The target was small ribosomal subunit protein bS6 from candidate-phylum bacteria.

Target sequence: MCVKPYELVVLLHPDLEIDVDTPIAAVEKLIKGVGGTISKRDNWGKKRLAYPVRKQQFGIYIYFEVELDPQQIRPLEAALRITEEVMRFLIVNRVVEHRKPLDTPKQKEVTAAAEPAAEEGK

Starting nanobody, numbered sequentially along its chain: EVQLVESGGGLVQTGDSLRLSCAASGSIDGASVWAWFRQAPGKQRELVARVYGDGTTNYADFAKVRFTISRDTAKQTVYLQMSSLRPEDTAVYYCAVKQRRRAYWGQGTQVTVSS

Folding the sequences together gives this model.
Amino acid sequence: MCVKPYELVVLLHPDLEIDVDTPIAAVEKLIKGVGGTISKRDNWGKKRLAYPVRKQQFGIYIYFEVELDPQQIRPLEAALRITEEVMRFLIVNRVVEHRKPLDTPKQKEVTAAAEPAAEEGK
Amino acid sequence: EVQLVESGGGLVQTGDSLRLSCAASGSIDGASVWAWFRQAPGKQRELVARVYGDGTTNYADFAKVRFTISRDTAKQTVYLQMSSLRPEDTAVYYCAVKQRRRAYWGQGTQVTVSS
């Protein structure tokens, strides 16, 4: 089966700000361990949470764009679930729009959705 | 318990050098990482440099050439040697230490670099 694009967001304990690279490397190793590749990594920084997680009012969000075999999603989720540095995570499909040739006159669109991932670990 | 006190900040001119110090009160035996962060007005706090317990170092891209982190374990002190300072280095510089599962932060020291 071919690899498919996904987004992975992890929420790290806020005290890891002092050395965030260590837990990030641990997550990257898990992704690569299931045959995934990482096309983008972005540290969104320390943010106030909509509600406490593990008694923390803040967390560090790290955003990944990854490509992996869909059959490896459950193994990756299982590995993330037992990683102590990760308080929460969310994996979702990333839809890549492909524009067709001979487009009709340009139609602009707007997006304004921001949803805090309150909790995802199923 | 553990308190961190930064010193060595001040007003300097572009091109100057400055050495920041951060002394810990209380035992920090077993600290896994020492770090310097900075926060400019209106910006998020950002890493400058850190040194791990094994002596390895990690630097932000802007600091790799111009800044050096070091520590004196006997004095429980970490240093940031800054050279070739620029106006964009103006910020409050914070010392931080991670010991086991605890994070300690200093009060910060102001560094201002005039053109």
């Amino acid at each position: 089966m071919c690899v498919k694009p996904y987004e992975l967001v992890v929420l790290l304990h806020p005290d890891l700000e002092i050395d965030v690279d260590t837990p990030i490397a641990a997550v990257e190793k898990l992704i690569k361990g299931v045959g995934g590749t990482i096309s983008k990594r972005d540290n969104w920084g320390k943010k106030r949470l909509a509600y406490p997680v593990r008694k923390q009012q803040f967390g560090i969000y790290i955003y990944f764009e990854v490509e992996l075999d869909p059959q490896q999603i459950r193994p990756l989720e299982a590995a993330l679930r037992i990683t102590e540095e990760v308080m929460r995570f969310l994996i979702v499909n990333r839809v890549v729009e492909h524009r067709k040739p001979l487009d009709t006159p340009k139609q602009k669109e707007v997006t304004a959705a921001a949803e805090p991932a309150a909790e995802e670990g199923k | 318990e553990v308190q961190l006190v930064e010193s060595g900040g001040g007003l300097v001119q572009t091109g100057d050098s400055l050495r920041l110090s951060c002394a810990a009160s209380g035992s920090i035996d077993g600290a896994s990482v020492w770090a310097w962060f900075r926060q400019a007005p209106g910006k998020q706090r950002e890493l400058v440099a850190r040194v791990y317990g094994d002596g390895t170092t990690n630097y932000a891209d802007f600091a790799k050439v111009r800044f050096t982190i070091s520590r004196d374990t006997a004095k429980q002190t970490v240093y940031l040697q800054m050279s070739s300072l620029r106006p964009e280095d103006t910020a409050v510089y914070y010392c931080a230490v991670k010991q086991r599962r605890r994070a300690y932060w200093g009060q910060g020291t102001q560094v201002t670099v005039s053109s």

All structures, and the binding outcomes drawn from them, were computed rather than measured.

## Mutant 1

Val33Ala, Val97Ser and Ala103Pro were made together. In the binder, CDR1 Val33 had rested against target Ile18, while in CDR3 Val97 grazed Ile18 and Ala103 contacted Asp15. The substitutions lowered predicted affinity and were discarded. No reliable binding pose emerged, so the loss could not be traced to any one change.

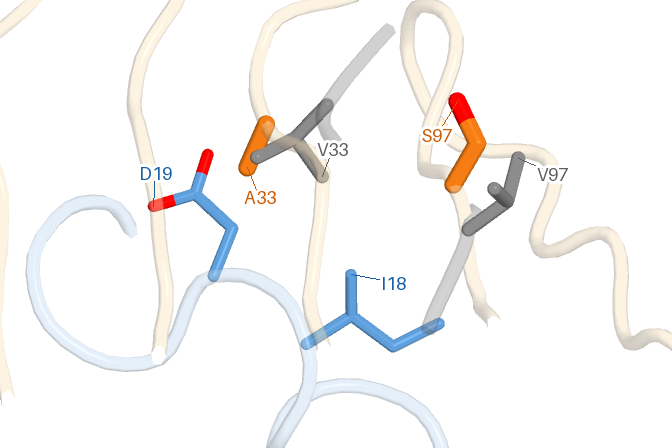
Val33Ala and Val97Ser near target Ile18 and Asp19, with old side chains in gray, new ones in orange and target residues in blue. Each close-up shows one of several predicted models, with close polar atoms joined by dashes; only those that persist from model to model count as bonds in the text.

## Mutant 2

Ala35Met in CDR1 was combined with Arg50Ser and Tyr52Trp in CDR2. Ala35 had brushed target Ile18, Arg50 had hydrogen-bonded to the Ile18 backbone and formed salt bridges with Asp19 and Asp21, and Tyr52 had hydrogen-bonded to Asp19. Introducing the set decreased computed affinity, and it was not kept. The binder could not be placed with confidence, possibly because of lost polar contacts or added bulk.

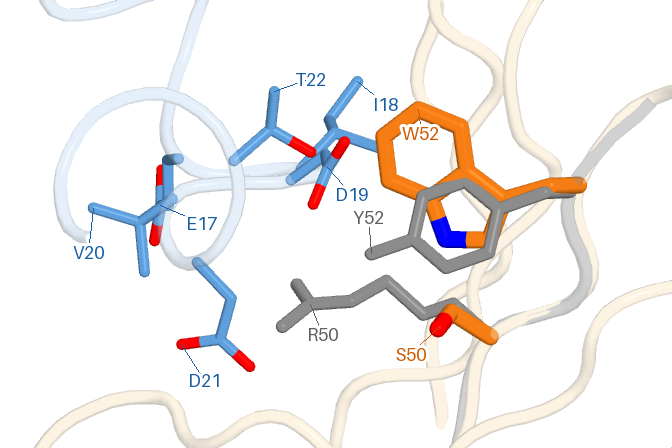
Arg50Ser and Tyr52Trp, overlaid on the parent pose, with target residues Glu17 to Thr22.

## Mutant 3

Val33Asn, Ala35Pro and Tyr104Trp altered binder residues around target Ile18, which Val33 had packed against and the other two had only skimmed. This variant was dropped as a weaker predicted binder. Its pose was too uncertain to show why.

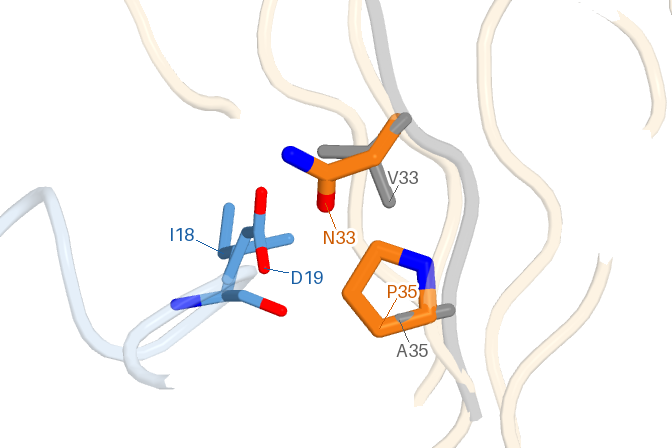
Val33Asn and Ala35Pro, overlaid on the parent pose, with target Ile18 and Asp19.

## Mutant 4

Ser32Thr, Tyr52Lys and Lys98Tyr changed one residue in each CDR. Ser32 had made no consistent contact, Tyr52 had hydrogen-bonded to target Asp19, and Lys98 had lain against Ile18. Edited this way, the binder was predicted to bind more strongly, and it became the parent sequence.

Lys52 formed a salt bridge with target Asp19, Tyr98 covered Asp15, Leu16 and Ile18, and Thr32 found no steady partner. Binder Val33 lost its Ile18 contact, and Arg50 its salt bridge to Asp19. Charge pairing and broader aromatic packing could each have helped, but their effects were not separated.

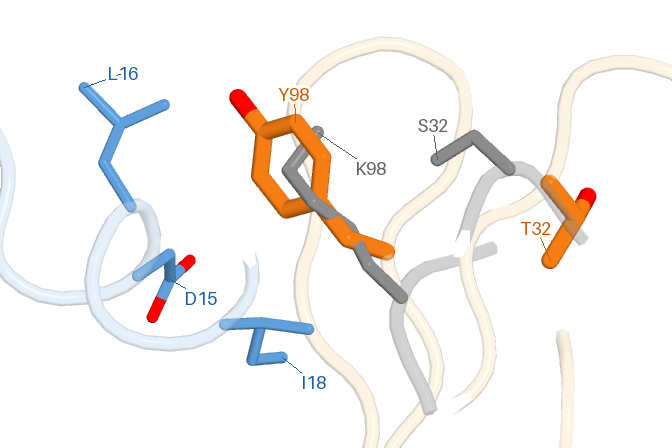
Lys98Tyr and Ser32Thr with target Asp15, Leu16 and Ile18.

## Mutant 5

Asn58Lys replaced a CDR2 residue that had no lasting contact with the target. The modelled interface was plausibly more stable, and the substitution was carried forward. Lys58 formed a salt bridge with target Asp21, while binder Arg50 regained its bridge to Asp19 and lost its hydrogen bond to the Ile18 backbone. The longer, positive side chain probably helped by reaching this acidic patch.

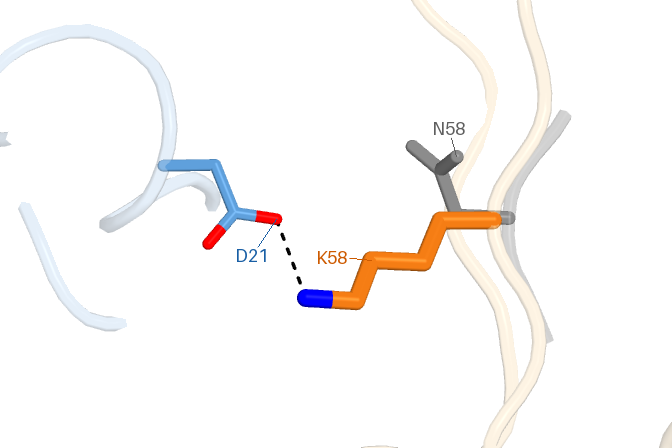
Asn58Lys with target Asp21.

## Mutant 6

Arg50Ser, Lys52Tyr and Arg102Tyr removed three positive charges from the binder. Arg50 had paired with target Asp19 and Asp21, Lys52 had paired with Asp19 and hydrogen-bonded to Thr22, and CDR3 Arg102 had just reached Asp15. With these changes the binder was expected to bind far worse, so the parent sequence was retained. No dependable pose was found. Poorer charge complementarity was a possible cause, though no single substitution could be blamed.

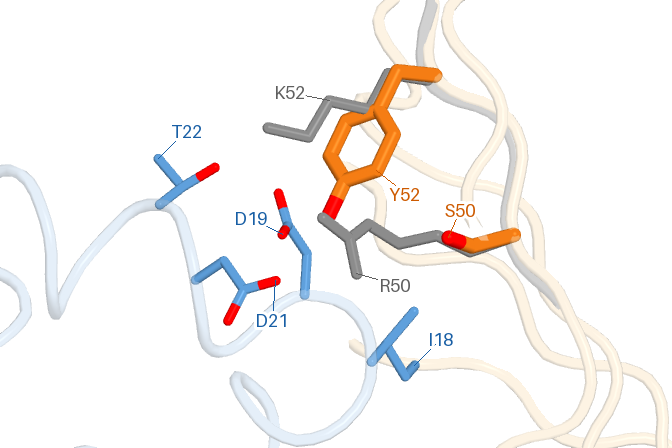
Lys52Tyr and Arg50Ser, overlaid on the parent pose, with target Ile18, Asp19, Asp21 and Thr22.

## Mutant 7

Arg101Ser shortened a CDR3 side chain that had formed a salt bridge with Glu84 in a target loop. It lowered predicted affinity and was rejected. Ser101 made no steady contact, and the backbone of binder Ala103 lost a hydrogen bond to target Asp15. This suggested that the arginine helped hold CDR3 against the target.

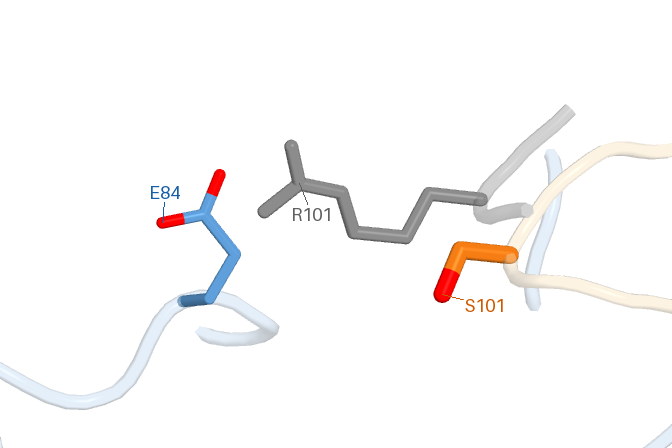
Arg101Ser with target Glu84.

## Mutant 8

Gln99Leu changed a CDR3 residue with no persistent target contact. Introducing it left computed affinity about the same, and the parent sequence stayed in place. Leu99 also lacked a steady partner, which likely explained the neutral result.

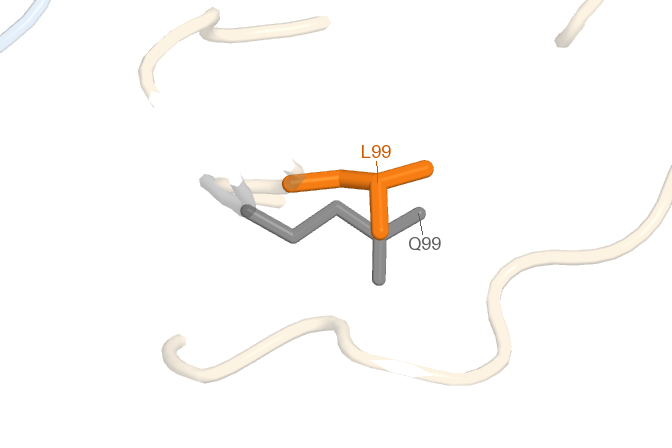
Gln99Leu, with no target residue near enough to draw.

## Mutant 9

Tyr98His replaced the CDR3 ring that had spanned target Asp15, Leu16 and Ile18. The variant was dropped, with far worse predicted binding. His98 touched only Ile18, implying that the smaller, more polar ring covered too little of this helical surface.

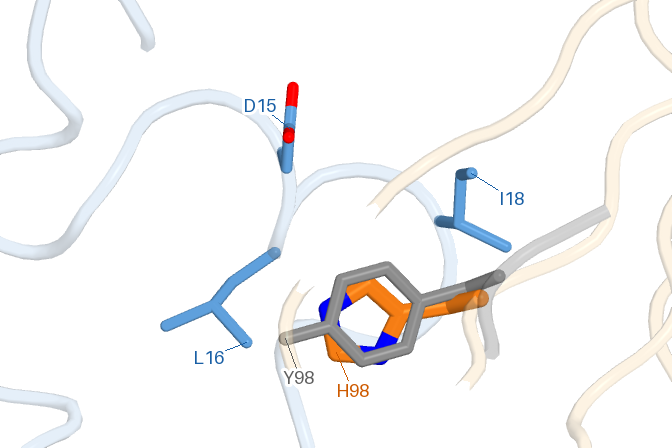
Tyr98His with target Asp15, Leu16 and Ile18.

## Mutant 10

Arg101Tyr exchanged the binder's salt-bridge partner for target Glu84 for an aromatic residue. The edited binder was predicted to bind less strongly and was set aside. Tyr101 lay against target Glu84 and Glu85, but the salt bridge disappeared, as did the hydrogen bond from binder Ala103 to Asp15. Neutral packing apparently could not replace a positive charge here.

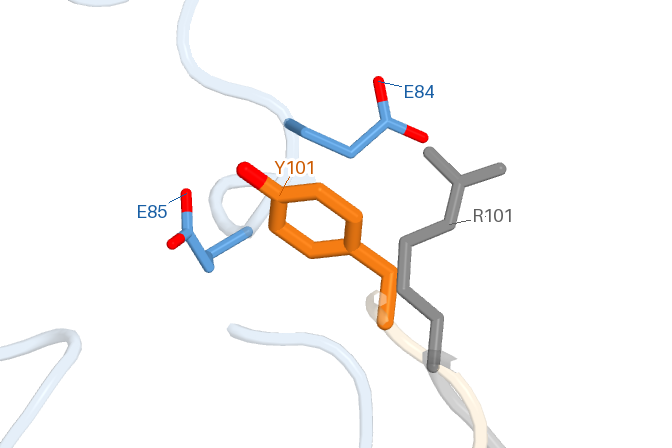
Arg101Tyr with target Glu84 and Glu85.

## Mutant 11

Tyr98Asp, Arg101Tyr and Ala103Val all fell in CDR3. Tyr98 had covered target Asp15, Leu16 and Ile18, Arg101 had paired with Glu84, and Ala103 had met Asp15 through packing and a backbone hydrogen bond. The modelled interface was plausibly far less stable, and the mutant was discarded. It had no credible pose. Arg101Tyr had been unfavorable alone, and a negative charge near target Asp15 may have compounded the loss.

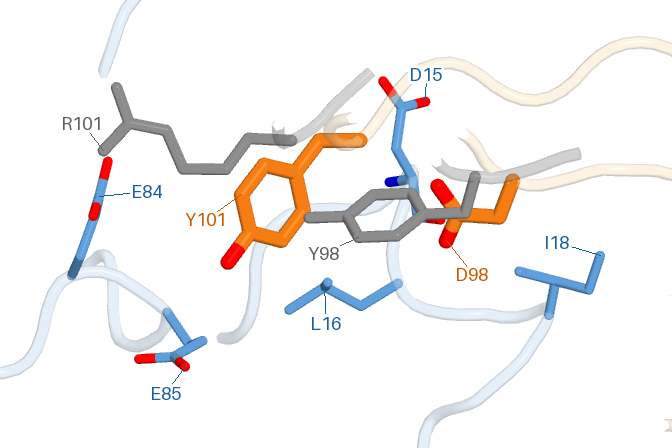
Arg101Tyr and Tyr98Asp with target Asp15, Leu16, Ile18, Glu84 and Glu85.

## Mutant 12

Arg50Tyr replaced the CDR2 arginine that had bridged target Asp19 and Asp21. With this substitution the binder was expected to bind far worse, and it was not retained. Tyr50 rested on Asp19 without either salt bridge, and the binder shifted on the target. Either the lost charge or the rigid, bulky ring could have been responsible.

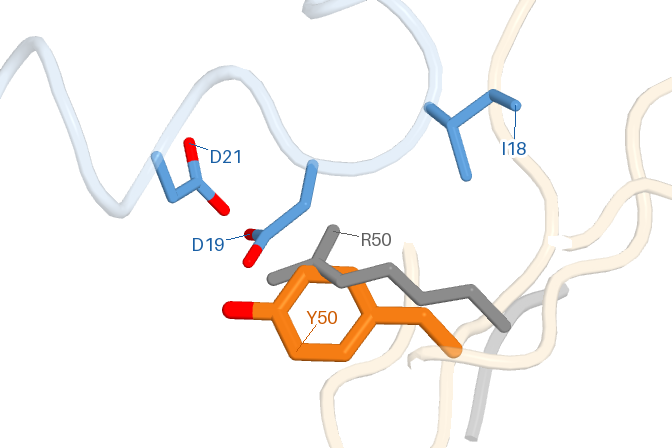
Arg50Tyr with target Ile18, Asp19 and Asp21.

## Mutant 13

Arg50Asn put a short, neutral amide in place of the same partner of target Asp19 and Asp21. It raised predicted affinity and was adopted into the parent sequence. Asn50 gave up both salt bridges but hydrogen-bonded to the backbone of target Ile18. With binder Lys52 and Lys58 already pairing with the aspartates, a charge at position 50 seemed dispensable, so tyrosine had more likely failed through its shape.

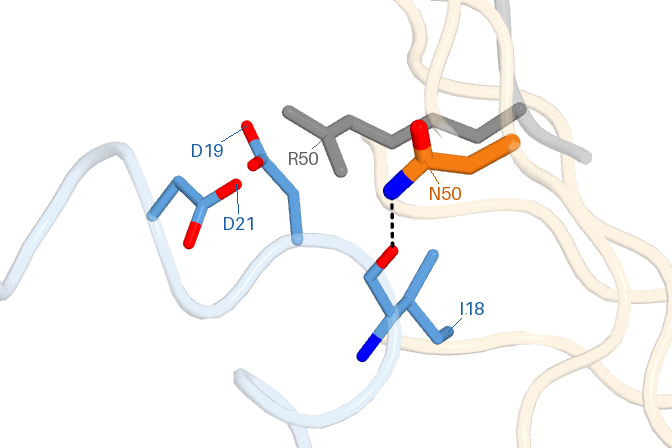
Arg50Asn with target Ile18, Asp19 and Asp21.

## Mutant 14

Lys58Asn, Tyr98His and Arg101Lys were combined. Binder Lys58 and Arg101 had formed salt bridges with target Asp21 and Glu84, respectively, and Tyr98 had contacted Asp15, Leu16 and Ile18. The set decreased computed affinity and was rejected. Asn58 held Asp21 by a hydrogen bond, His98 reached Asp15 and Ile18 but not Leu16, and Lys101 preserved the bridge to Glu84. Earlier single substitutions pointed to positions 58 and 98, while the effect of Lys101 remained unknown.

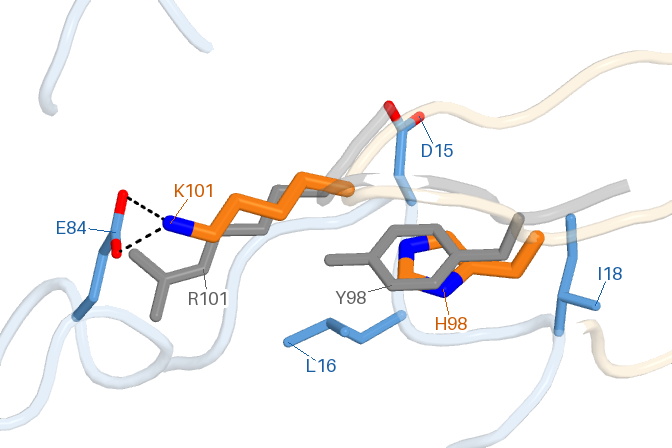
Tyr98His and Arg101Lys with target Asp15, Leu16, Ile18 and Glu84.

## Mutant 15

Ala96Ile enlarged a CDR3 residue that had sat against target Ile18. This variant was dropped because its predicted binding was far worse. No pose could be assigned reliably, but the branched side chain may have crowded the space that Ile18 occupied.

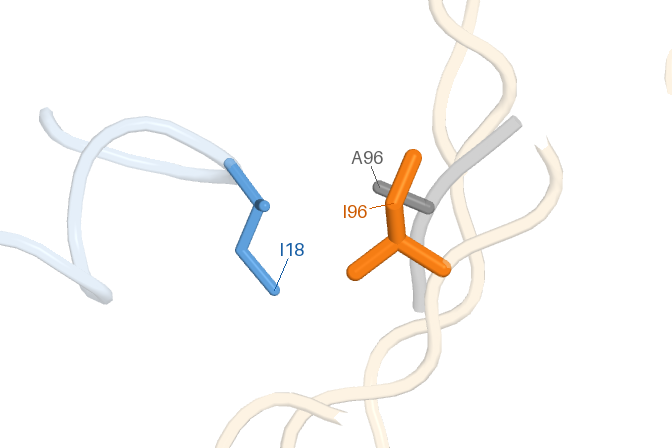
Ala96Ile with target Ile18.

## Mutant 16

Ala103His introduced a ring where a small CDR3 residue had touched target Asp15. So edited, the binder was predicted to bind much less strongly, and the parent sequence was kept.

His103 hydrogen-bonded to the target's Asp15 backbone and contacted Asp15, Leu16 and Ile18, but the pose moved. Binder Arg45 switched its salt bridge from target Glu17 to Asp15 and left the like-charged Lys46. Binder Ala35 and Gln44 gained contacts with target Ile18 and Phe58, whereas Lys58 no longer packed against Asp21. The new contacts apparently did not compensate for the displacement.

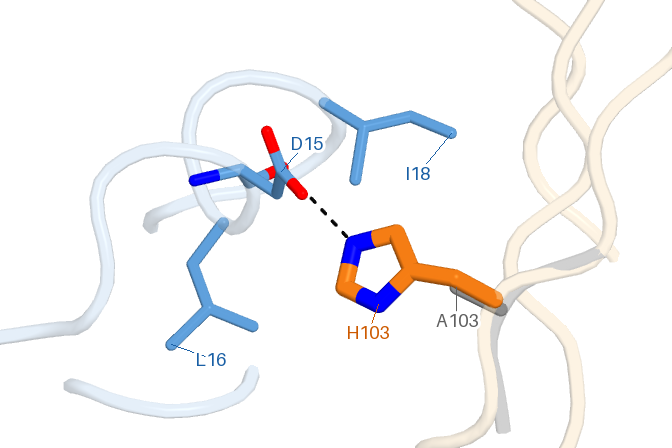
Ala103His, with the parent binder overlaid on the new pose, beside target Asp15, Leu16 and Ile18.

## Final design and target preferences

The best design was mutant 13, carrying Ser32Thr, Arg50Asn, Tyr52Lys, Asn58Lys and Lys98Tyr. It was predicted to bind far better than the starting nanobody, with moderate confidence in the modelled interface.

Final sequence: EVQLVESGGGLVQTGDSLRLSCAASGSIDGATVWAWFRQAPGKQRELVANVKGDGTTKYADFAKVRFTISRDTAKQTVYLQMSSLRPEDTAVYYCAVYQRRRAYWGQGTQVTVSS

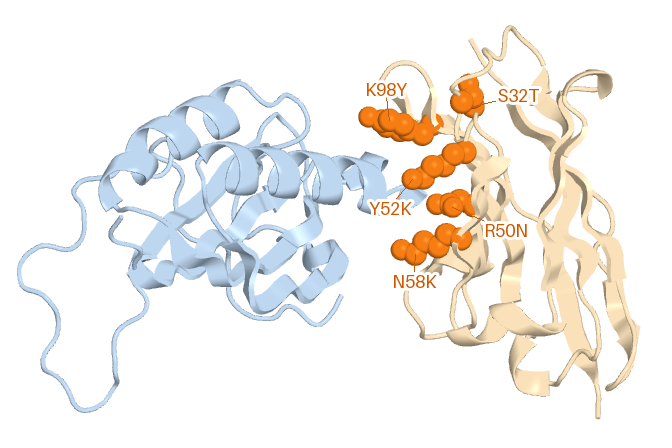
The final complex, with the target in pale blue, the binder in pale orange and side chains that differ from the start as orange spheres.

The predictions favored a binder that surrounded target Ile18 with nonpolar and aromatic side chains, supplied by Val33, Phe37, Ala96, Tyr98 and Trp105. A compact hydrogen-bonding residue, asparagine, suited binder position 50 beside the Ile18 backbone. Around this core, the models favored positive side chains at binder positions 52, 58 and 101, facing target Asp19, Asp21 and Glu84, although position 52 was never tested alone. Framework Arg45 paired with target Glu17 but was not varied.

The predictions argued against enlarging the binder's Ala96 or Ala103, placing an aromatic ring at 50, replacing Tyr98 with a smaller polar residue, or removing the charge at 58 or 101.